Sequence changes in an antibody Fv directed at an iron-sulfur cluster assembly accessory protein

The target is an iron-sulfur cluster assembly accessory protein from a Gammaproteobacteria bacterium, possibly one domain of a longer chain.

Target sequence: MLTITADAAAFIRQSAEQGNAQGLSLRVAAQRKESGEIEYAIGFDEATDDDIEFKTADVKVIVSPVYADLLQNCVMDYAEITPGERRIIFMNPNDPAYVPPTNVSGDVPQK

Starting antibody Fv, heavy and light variable domains: VH: EVQLVESGGGLVQPGGSLRLSCAASGYTLTDAIIHWVRQAPGKGLEWVARVDNATGTTSYNQKFKGRFTLSVDNSKNTAYLQMNSLRAEDTAVYYCARYGLYWWGQGTLVTVSS VL: DIQMTQSPSSLSASVGDRVTITCRSSQSLEPVPDINLLHWYQQKPGKAPKLLIYTADNLLSGVPSRFSGSGSGTDFTLTISSLQPEDFATYFCSQDYNFPFTFGQGTKVEIK

Folding the sequences together gives this model.
């Protein structure tokens, strides 16, 4: 299952308020590129009948069965990747671009 | 709607082989990660293996080392569990699952007995 | 392998009772602060398991609010605040922190 951190949830709630989207769910989408790497997209949307709907860190989230497996054990965070700049990141063991810390085995996400 | 239907279970003698199928409908398995989990009658759950169909990466429970093999046929939208050198203790209901262990099939019974 | 130990193995309860099930892992399941790769399943006879709670404390949509999960690291709890007739089942914890994925032995909740 996809999860989000408290920092990401706070950013998402603020973004929904600023964009007048408080009544919508966070859609997290994923697609594999030809390289095998995963491309992510996020936005506010209404759920469809087939979406997986869940609540994590008090945020309503929807994912589609088309790409849900790509997000297994993925953690969405809002983190500082350069000094003074925070952005949404995906710690995803299914993504070849993600390099976990040492001592990780299986599909465990790492910061 | 995601649907997974296992088949190919049945009675087999010790030392025999059996191939289980996990037929998917509603959605393609192209980017799926398919797991197999088994449950002996009246017992707990045991994870068998998984295959990431997009990358071909597999992970097996070492308990079954060399006896079980996963594959996927995208043209039939079906995952397979090939089981060889079967033993009485392999008697169980076998489930396939997607999105970790969120979507489950109904299971197929394998009985290994003389 | 990560061992998952549930307690109790079975319990008898009446409709309306508060039920508490514990799960202990042989090592920490917390790779990221506040995210624990511990999940709770419900299984009724002749049926596949159904995911109730993922990552220790997140309820799936459609799971009644009487179910709750808590804990971190190695010690986790599933609570049913007011047991209903449809809740009589076997409950499993699981981890997907490391391969092989492992389950607790199960807790059977029976009618008293």
């Amino acid at each position: 299952m996809l999860t989000i951190t408290a920092d990401a949830a706070a950013f998402i709630r603020q973004s929904a308020e600023q964009g007048n989207a408080q009544g919508l769910s966070l859609r997290v989408a994923a697609q594999r590129k030809e390289s095998g790497e995963i491309e992510y997209a996020i936005g506010f949307d209404e759920a469809t009948d087939d979406d997986i709907e869940f609540k994590t860190a008090d945020v309503k989230v929807i994912v589609s069965p088309v790409y849900a497996d790509l997000l297994q054990n993925c953690v969405m965070d809002y983190a500082e990747i350069t000094p003074g700049e925070r952005r949404i990141i995906f710690m995803n063991p299914n993504d070849p671009a993600y390099v976990p810390p040492t001592n990780v085995s299986g599909d465990v996400p790492q910061k | 709607e995601v649907q997974l239907v296992e088949s190919g279970g049945g009675l087999v003698q010790p030392g025999g082989s059996l191939r289980l199928s996990c037929a998917a409908s509603g959605y393609t398995l192209t980017d799926a990660i398919i797991h197999w989990v088994r449950q002996a009658p009246g017992k707990g759950l045991e994870w068998v293996a998984r295959v990431d169909n997009a990358t071909g990466t597999t992970s097996y429970n070492q308990k079954f080392k060399g006896r079980f093999t996963l594959s996927v046929d995208n043209s039939k939208n079906t995952a397979y569990l090939q089981m060889n050198s079967l033993r009485a203790e392999d008697t169980a209901v076998y489930y396939c699952a997607r999105y970790g262990l969120y979507w489950w099939g109904q299971g197929t019974l394998v009985t290994v007995s003389s | 392998d990560i061992q998952m130990t549930q307690s109790p193995s079975s319990l008898s309860a009446s409709v309306g009772d508060r039920v508490t099930i514990t799960c202990r892992s042989s090592q920490s399941l917390e790779p990221v602060p506040d995210i624990n790769l511990l999940h709770w399943y419900q299984q009724k006879p002749g049926k596949a398991p159904k995911l109730l709670i993922y990552t220790a404390d997140n309820l799936l949509s459609g799971v009644p609010s009487r179910f709750s999960g808590s804990g971190s690291g190695t010690d986790f709890t599933l609570t049913i605040s007011s047991l209903q007739p449809e809740d009589f089942a076997t409950y499993f914890c699981s981890q997907d922190y490391n391969f092989p994925f492992t389950f607790g032995q199960g807790t059977k909740v029976e009618i008293k």

Every structure and every change in binding described here is computed, and none has been measured. Residues are numbered sequentially along each chain as shown, not by an antibody numbering scheme.

The first design makes one change, light D96R, in CDR-L3. Predicted binding affinity following this change turns out much lower, and the starting sequence remains the working design. D96 is a short acidic residue that hydrogen-bonds to the target's N73. With arginine there, the model no longer settles on a dependable placement of the antibody, so no replacement contact can be described. A likely reason is size: the long arginine side chain may not fit where the short aspartate does.

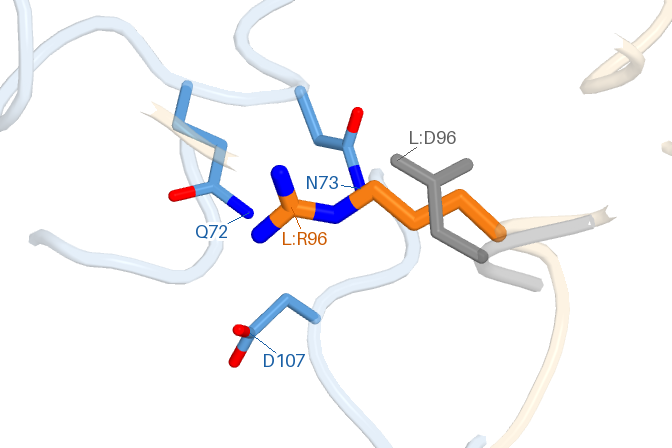
Light D96R, with the new side chain laid onto the earlier design's pose, near target residues Q72, N73 and D107; the old side chain is gray, the new one orange and the target blue. Throughout, dashed lines are the polar contacts of just the one model drawn; a bond that most other predictions lack is treated as absent in the text.

The next design carries light N58Q, in CDR-L2. Tested in the model, it comes out level with the working design, which therefore stays as it is. N58 packs against the target's T56. Q58 makes only slight contact with T56 and the neighboring K55, and light Y54 gives up its packing on the target's T3. Both residues are neutral amides differing by one carbon in length, so a small predicted effect is reasonable.

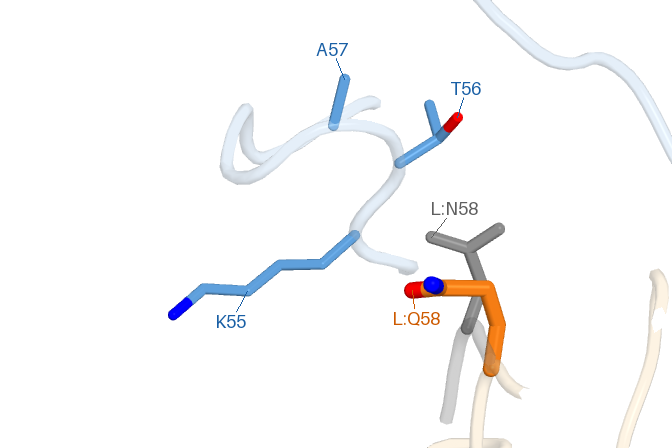
Light N58Q beside target residues K55, T56 and A57.

Light L37D, in CDR-L1, is classified by the prediction as strongly affinity-reducing, and it is not carried forward. L37 has only light contact with the target's N73 and V108. The aspartate version gives no reliable bound arrangement. The probable problem is polarity, since the change puts a charged group where a greasy side chain sits close to the target's nonpolar V108.

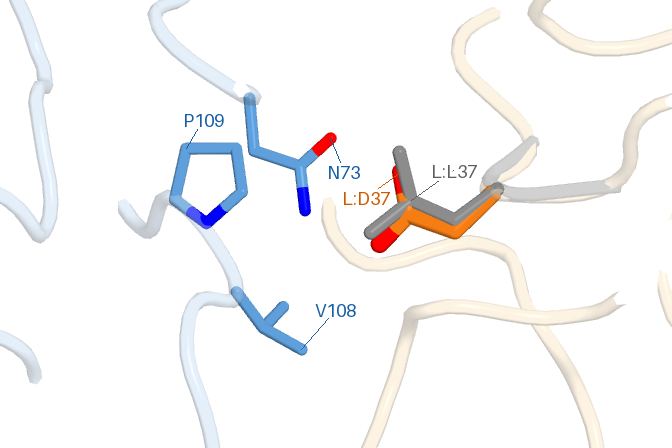
Light L37D, with the new side chain laid onto the earlier design's pose, near target residues N73, V108 and P109.

Two changes in CDR-H3 come together in the next design, heavy G100H and heavy W103V. For predicted binding to the target the pair is severely harmful, and the working design is kept. The backbone of G100 hydrogen-bonds to the target's Q72, while W103 lays a broad aromatic surface on the target's I52, P65 and A68. With both replaced, the model cannot place the antibody with confidence. Valine offers much less surface than tryptophan, and histidine adds bulk where glycine has none. Either could be responsible, and this design does not separate them.

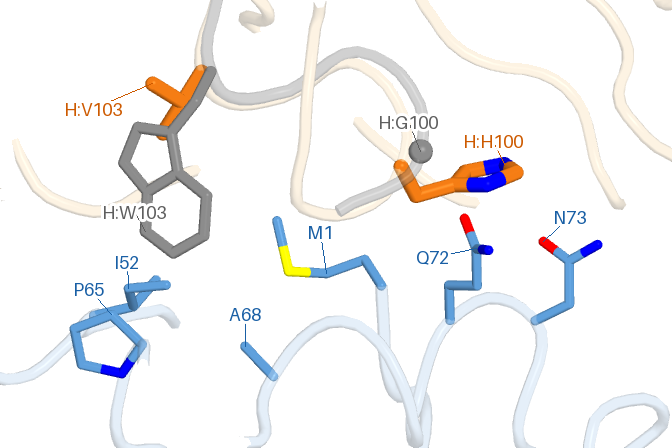
Heavy G100H and W103V near target residues M1, I52, P65, A68, Q72 and N73.

Heavy D31N, in CDR-H1, is combined with light N58D, in CDR-L2. In the computational screen this pair is predicted to strengthen binding, and it becomes the working design. N31 keeps the packing on the target's L70 that D31 has. D58 only grazes the target's K55, T56 and A57, where N58 packs on T56. Elsewhere, heavy R98 gains packing on the target's D69, while heavy Y102 loses M1 and light Y54 and T55 both lose T3. An acid near the positively charged K55 is plausible chemistry, but the contacts do not clearly account for the gain, and neither change can be credited alone.

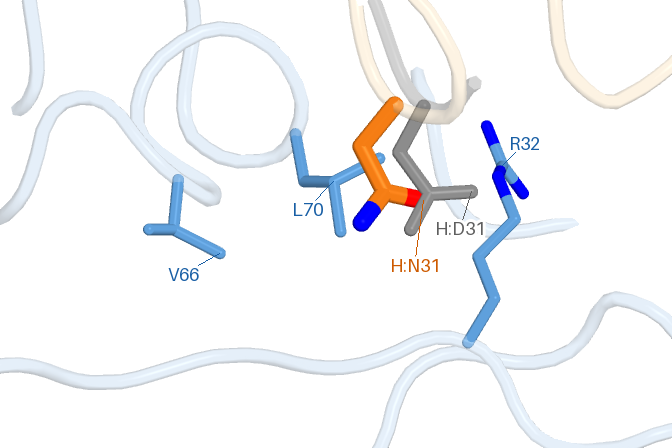
Heavy D31N near target residues R32, V66 and L70.

Light I35L, in CDR-L1, follows. Its predicted binding affinity turns out lower, so isoleucine is retained. I35 packs on the target's T3 and V75. L35 keeps T3 but loses V75, although light T55 regains packing on T3. The two side chains are equally greasy and differ in shape, which suggests that the branched form of isoleucine suits this spot better.

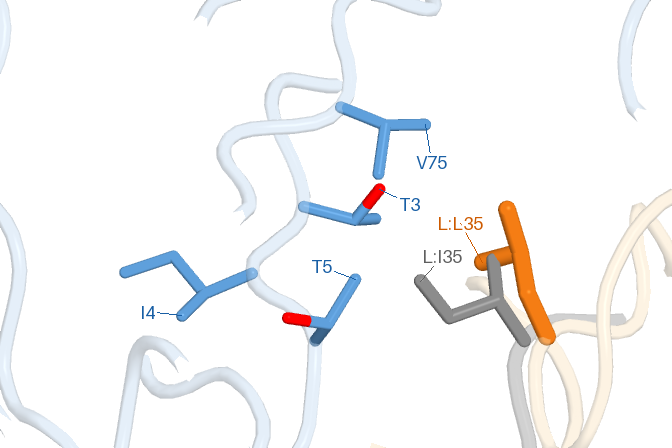
Light I35L near target residues T3, I4, T5 and V75.

Heavy R98Y, in CDR-H3, comes out far behind the working design when tested in the model, and it is dropped. R98 does several jobs: its side chain hydrogen-bonds to the backbone of the target's P65, and it both packs on and forms a salt bridge with the target's D69. With tyrosine, no trustworthy pose emerges. Tyrosine is uncharged and cannot replace the salt bridge, which is the simplest explanation.

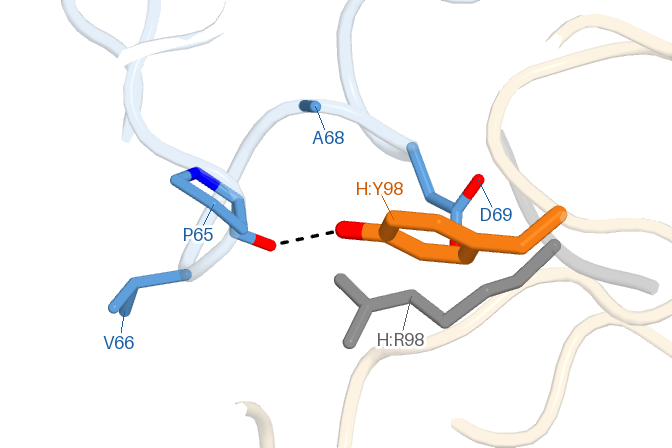
Heavy R98Y near target residues P65, V66, A68 and D69.

Light Y97R, in CDR-L3, is classified by the prediction as affinity-enhancing, and it is carried forward. Y97 lies at the margin of the interface, just touching the target's V108 and Q110. R97 is also in slight contact, now with D107 and V108. The positive charge of arginine may be attracted to the acidic D107, although no salt bridge is modelled, so this remains a tentative reading.

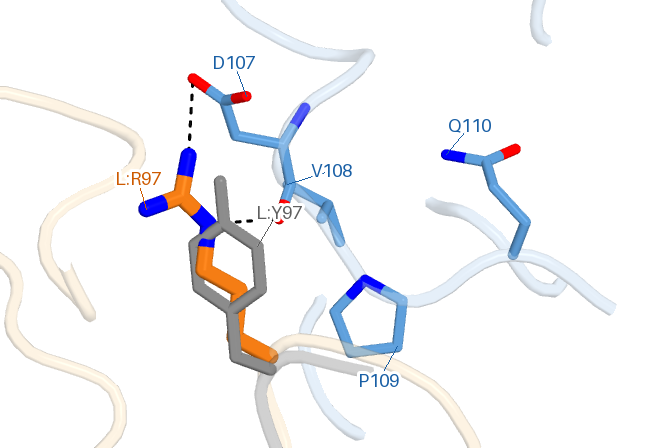
Light Y97R near target residues D107, V108, P109 and Q110.

Light F99D, also in CDR-L3, is inconsequential for predicted binding to the target, and the working design keeps F99. In that design neither F99 nor its replacement has a lasting contact with the target, which fits the flat result even though the chemistry changes from aromatic to acidic. Two shifts occur elsewhere: the side chain of heavy N31 gains a hydrogen bond to the backbone of the target's V66, and light Y54 loses packing on K55.

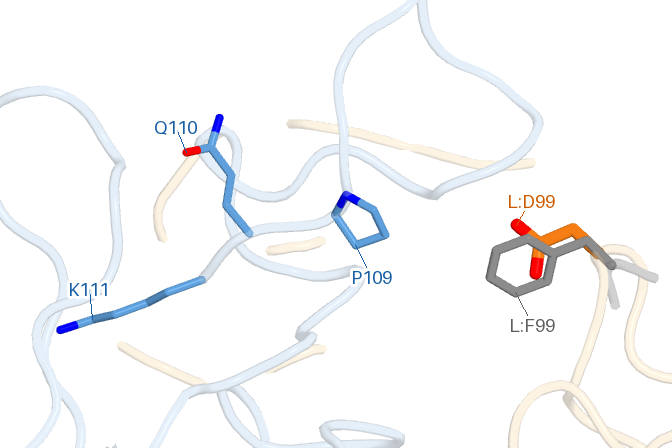
Light F99D near target residues P109, Q110 and K111.

Light D96E returns to the acidic position in CDR-L3. In the computational screen it is predicted to weaken binding greatly, and D96 stays. The contacts hardly explain this. The backbone of residue 96 hydrogen-bonds to the target's N73 with either side chain, and light T55 even gains packing on T3. Glutamate keeps the negative charge but is one carbon longer, so length may matter here as well as charge.

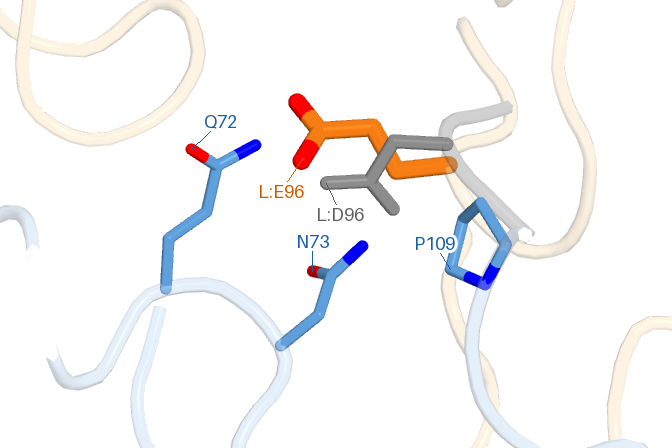
Light D96E near target residues Q72, N73 and P109.

Heavy A54G, in CDR-H2, removes a single methyl group. Predicted binding affinity following this change turns out higher, and G54 enters the working design. A54 packs on the target's R32, whereas G54 only brushes it. The side chain of heavy N31, meanwhile, gains its hydrogen bond to the backbone of the target's V66. The smaller residue may ease a crowded spot beside R32, but the contacts do not prove it.

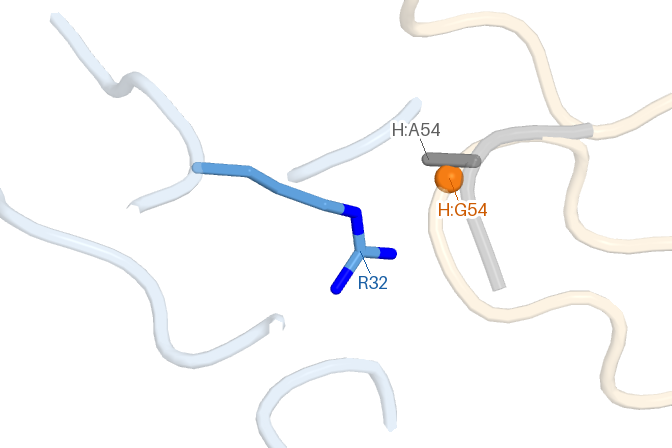
Heavy A54G near target residue R32.

Heavy Y99F, in CDR-H3, is paired with light I35L, in CDR-L1. Tested together in the model, they come out far behind the working design, which is left alone. Y99 packs on the target's M1, I52, A68 and Q72, its side chain hydrogen-bonds to the backbone of L2, and its backbone hydrogen-bonds to D69. F99 keeps the D69 bond and packs on I52, P65, A68 and D69, but it has no hydroxyl to hold the L2 bond. L35 retains T3 and V75 and loses T5, and light D96 loses a hydrogen bond to Q72. The share owed to each change is unresolved.

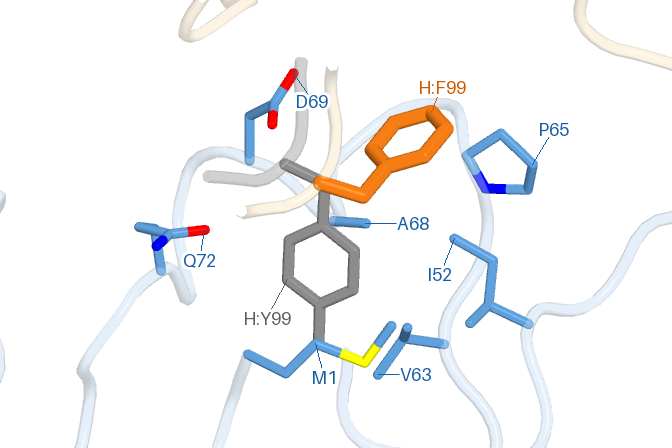
Heavy Y99F near target residues M1, I52, V63, P65, A68, D69 and Q72.

Heavy D52Y, in CDR-H2, is classified by the prediction as strongly affinity-reducing, and D52 is kept. This aspartate forms a salt bridge with the target's R32. Once it becomes tyrosine, the modelled complex loses any well-defined arrangement. The likely cause is charge: tyrosine is neutral and cannot pair with the arginine as an acid does.

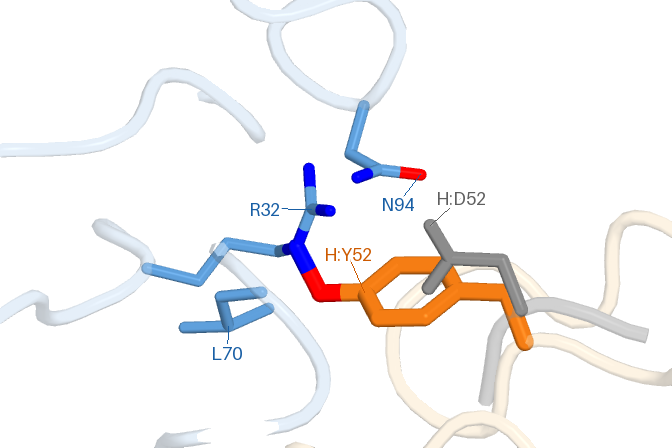
Heavy D52Y near target residues R32, L70 and N94.

Light P31Y, in CDR-L1, is harmful for predicted binding to the target, and proline remains. P31 has no lasting contact in the working design. Y31 acquires several, packing on the target's V75 and P93 and using its side chain to hydrogen-bond to the backbone of M91. Light V32 also gains packing on V75 and M91. The cost falls on neighbors: I35 loses T3 and T5, and Y54 exchanges F54 for T3. The bulky new side chain may be displacing contacts that matter more, which would explain why a longer contact list does not bring a better prediction.

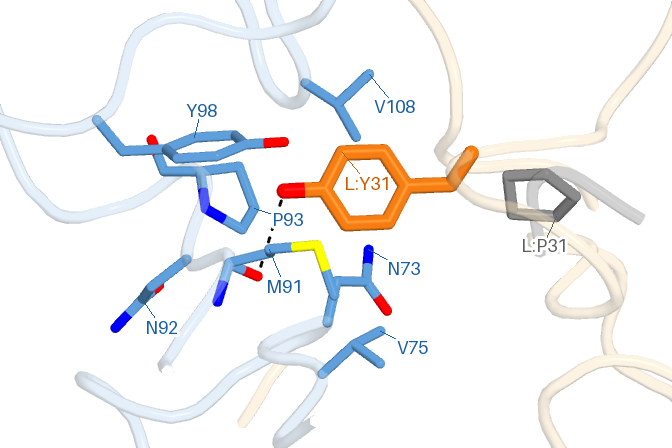
Light P31Y near target residues N73, V75, M91, N92, P93, Y98 and V108.

Light I35L is now tried by itself on the updated working design. In the computational screen it is predicted to weaken binding greatly, and it is set aside. I35 packs on the target's T3, T5 and V75, and L35 keeps all but T5. Heavy Y99 gains packing on V63 and light T55 on T3, yet these additions do not offset the loss. Shape again seems the best guess, because greasiness hardly changes.

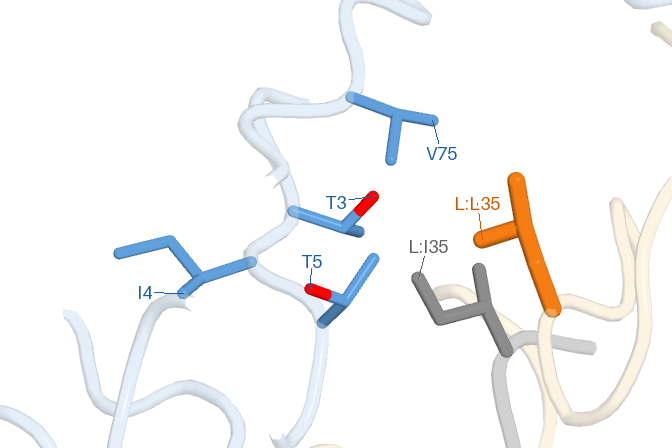
Light I35L, on the updated working design, near target residues T3, I4, T5 and V75.

Light I35V, in CDR-L1, is joined by light Y54T, at a framework position. Predicted binding affinity following the two changes turns out much lower, and both original residues stay. V35, like leucine, keeps T3 and V75 but not T5. Y54 packs on the target's M1 and F54 and hydrogen-bonds through its side chain to the backbone of K55, while T54 retains only M1. Light D96 also loses its hydrogen bond to Q72, although heavy H35 gains one to the same residue, heavy Y99 gains V63 and light D58 bonds to T56. Both replacements are smaller than the originals, so lost surface is a reasonable suspect, with no way to divide the blame.

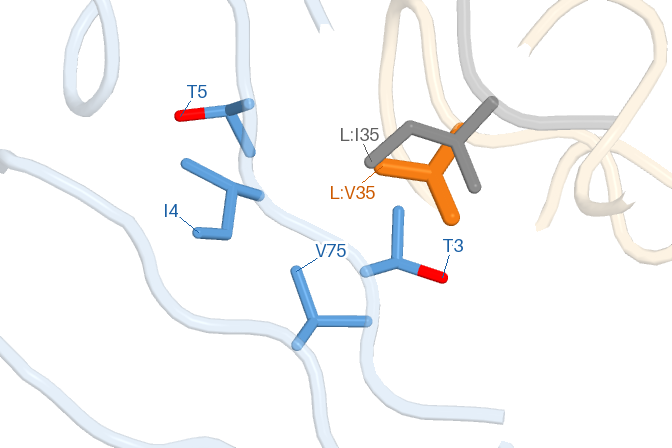
Light I35V near target residues T3, I4, T5 and V75.

Heavy N31D, in CDR-H1, is combined with heavy T55D, in CDR-H2. Tested in the model, the pair comes out far behind the working design and is not adopted. N31 packs on the target's L70 and hydrogen-bonds through its side chain to the backbone of V66, while T55 lightly touches R32, G36 and P96. With two acids added, the model offers no firm placement. The starting antibody tolerates D31, which casts some suspicion on D55 or on the combination, but the contacts cannot settle it.

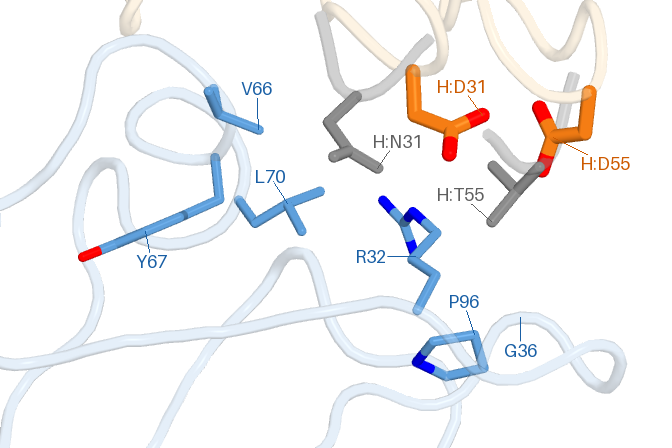
Heavy N31D and T55D, with the new side chains laid onto the earlier design's pose, near target residues R32, G36, V66, Y67, L70 and P96.

Heavy N31S, in CDR-H1, is classified by the prediction as affinity-reducing, and N31 is retained. S31 makes only faint contact with the target's V66, D69 and L70, giving up both the hydrogen bond to V66 and the packing on L70. Heavy Y27 also loses its hydrogen bond to D50, while heavy Y102 gains M1. Serine is smaller than asparagine and probably reaches less of this surface.

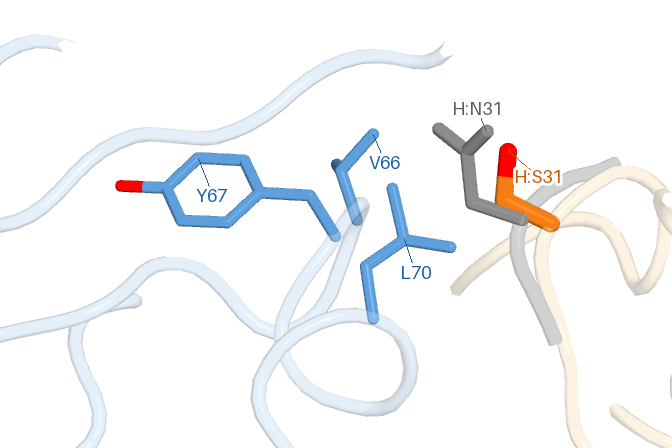
Heavy N31S near target residues V66, Y67 and L70.

The best design overall therefore carries heavy D31N and A54G with light N58D and Y97R. Its binding is predicted to be far stronger than that of the starting antibody, and its modelled interface is confident.

Final antibody Fv, heavy and light variable domains: VH: EVQLVESGGGLVQPGGSLRLSCAASGYTLTNAIIHWVRQAPGKGLEWVARVDNGTGTTSYNQKFKGRFTLSVDNSKNTAYLQMNSLRAEDTAVYYCARYGLYWWGQGTLVTVSS VL: DIQMTQSPSSLSASVGDRVTITCRSSQSLEPVPDINLLHWYQQKPGKAPKLLIYTADDLLSGVPSRFSGSGSGTDFTLTISSLQPEDFATYFCSQDRNFPFTFGQGTKVEIK

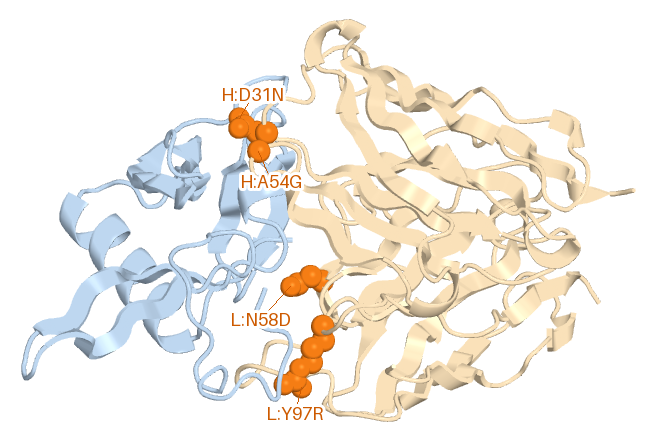
The whole final complex, with the target in pale blue, the antibody in pale orange and the side chains that differ from the start as orange spheres.

Taken together, the predictions favor an antibody that matches this target's charges. An acid at heavy 52 pairs with the target's R32, and a basic residue at heavy 98 pairs with D69; neutral tyrosine fails at both. In CDR-L3, light 96 favors the short acid aspartate, since both arginine and the longer glutamate are predicted to be much worse. Arginine is favored over tyrosine at light 97, near D107.

The nonpolar patch around M1, I52, P65 and A68 is covered by heavy Y99 and W103. The predictions favor keeping these large aromatics, although each was changed only alongside another residue. Light I35 suits the surface formed by T3, T5 and V75, and leucine is worse there even by itself. Light L37 should stay nonpolar rather than become aspartate, and extra bulk at light 31 is best avoided.

At heavy 31, asparagine is favored over serine, and its advantage over aspartate is suggested only by combined changes. Glycine is favored over alanine at heavy 54. Light 58 accepts glutamine without a predicted penalty, while the value of aspartate there is not isolated. Light 99 appears free to vary, at least between phenylalanine and aspartate. One caution applies throughout: a longer list of contacts does not guarantee a better prediction, as light P31Y shows.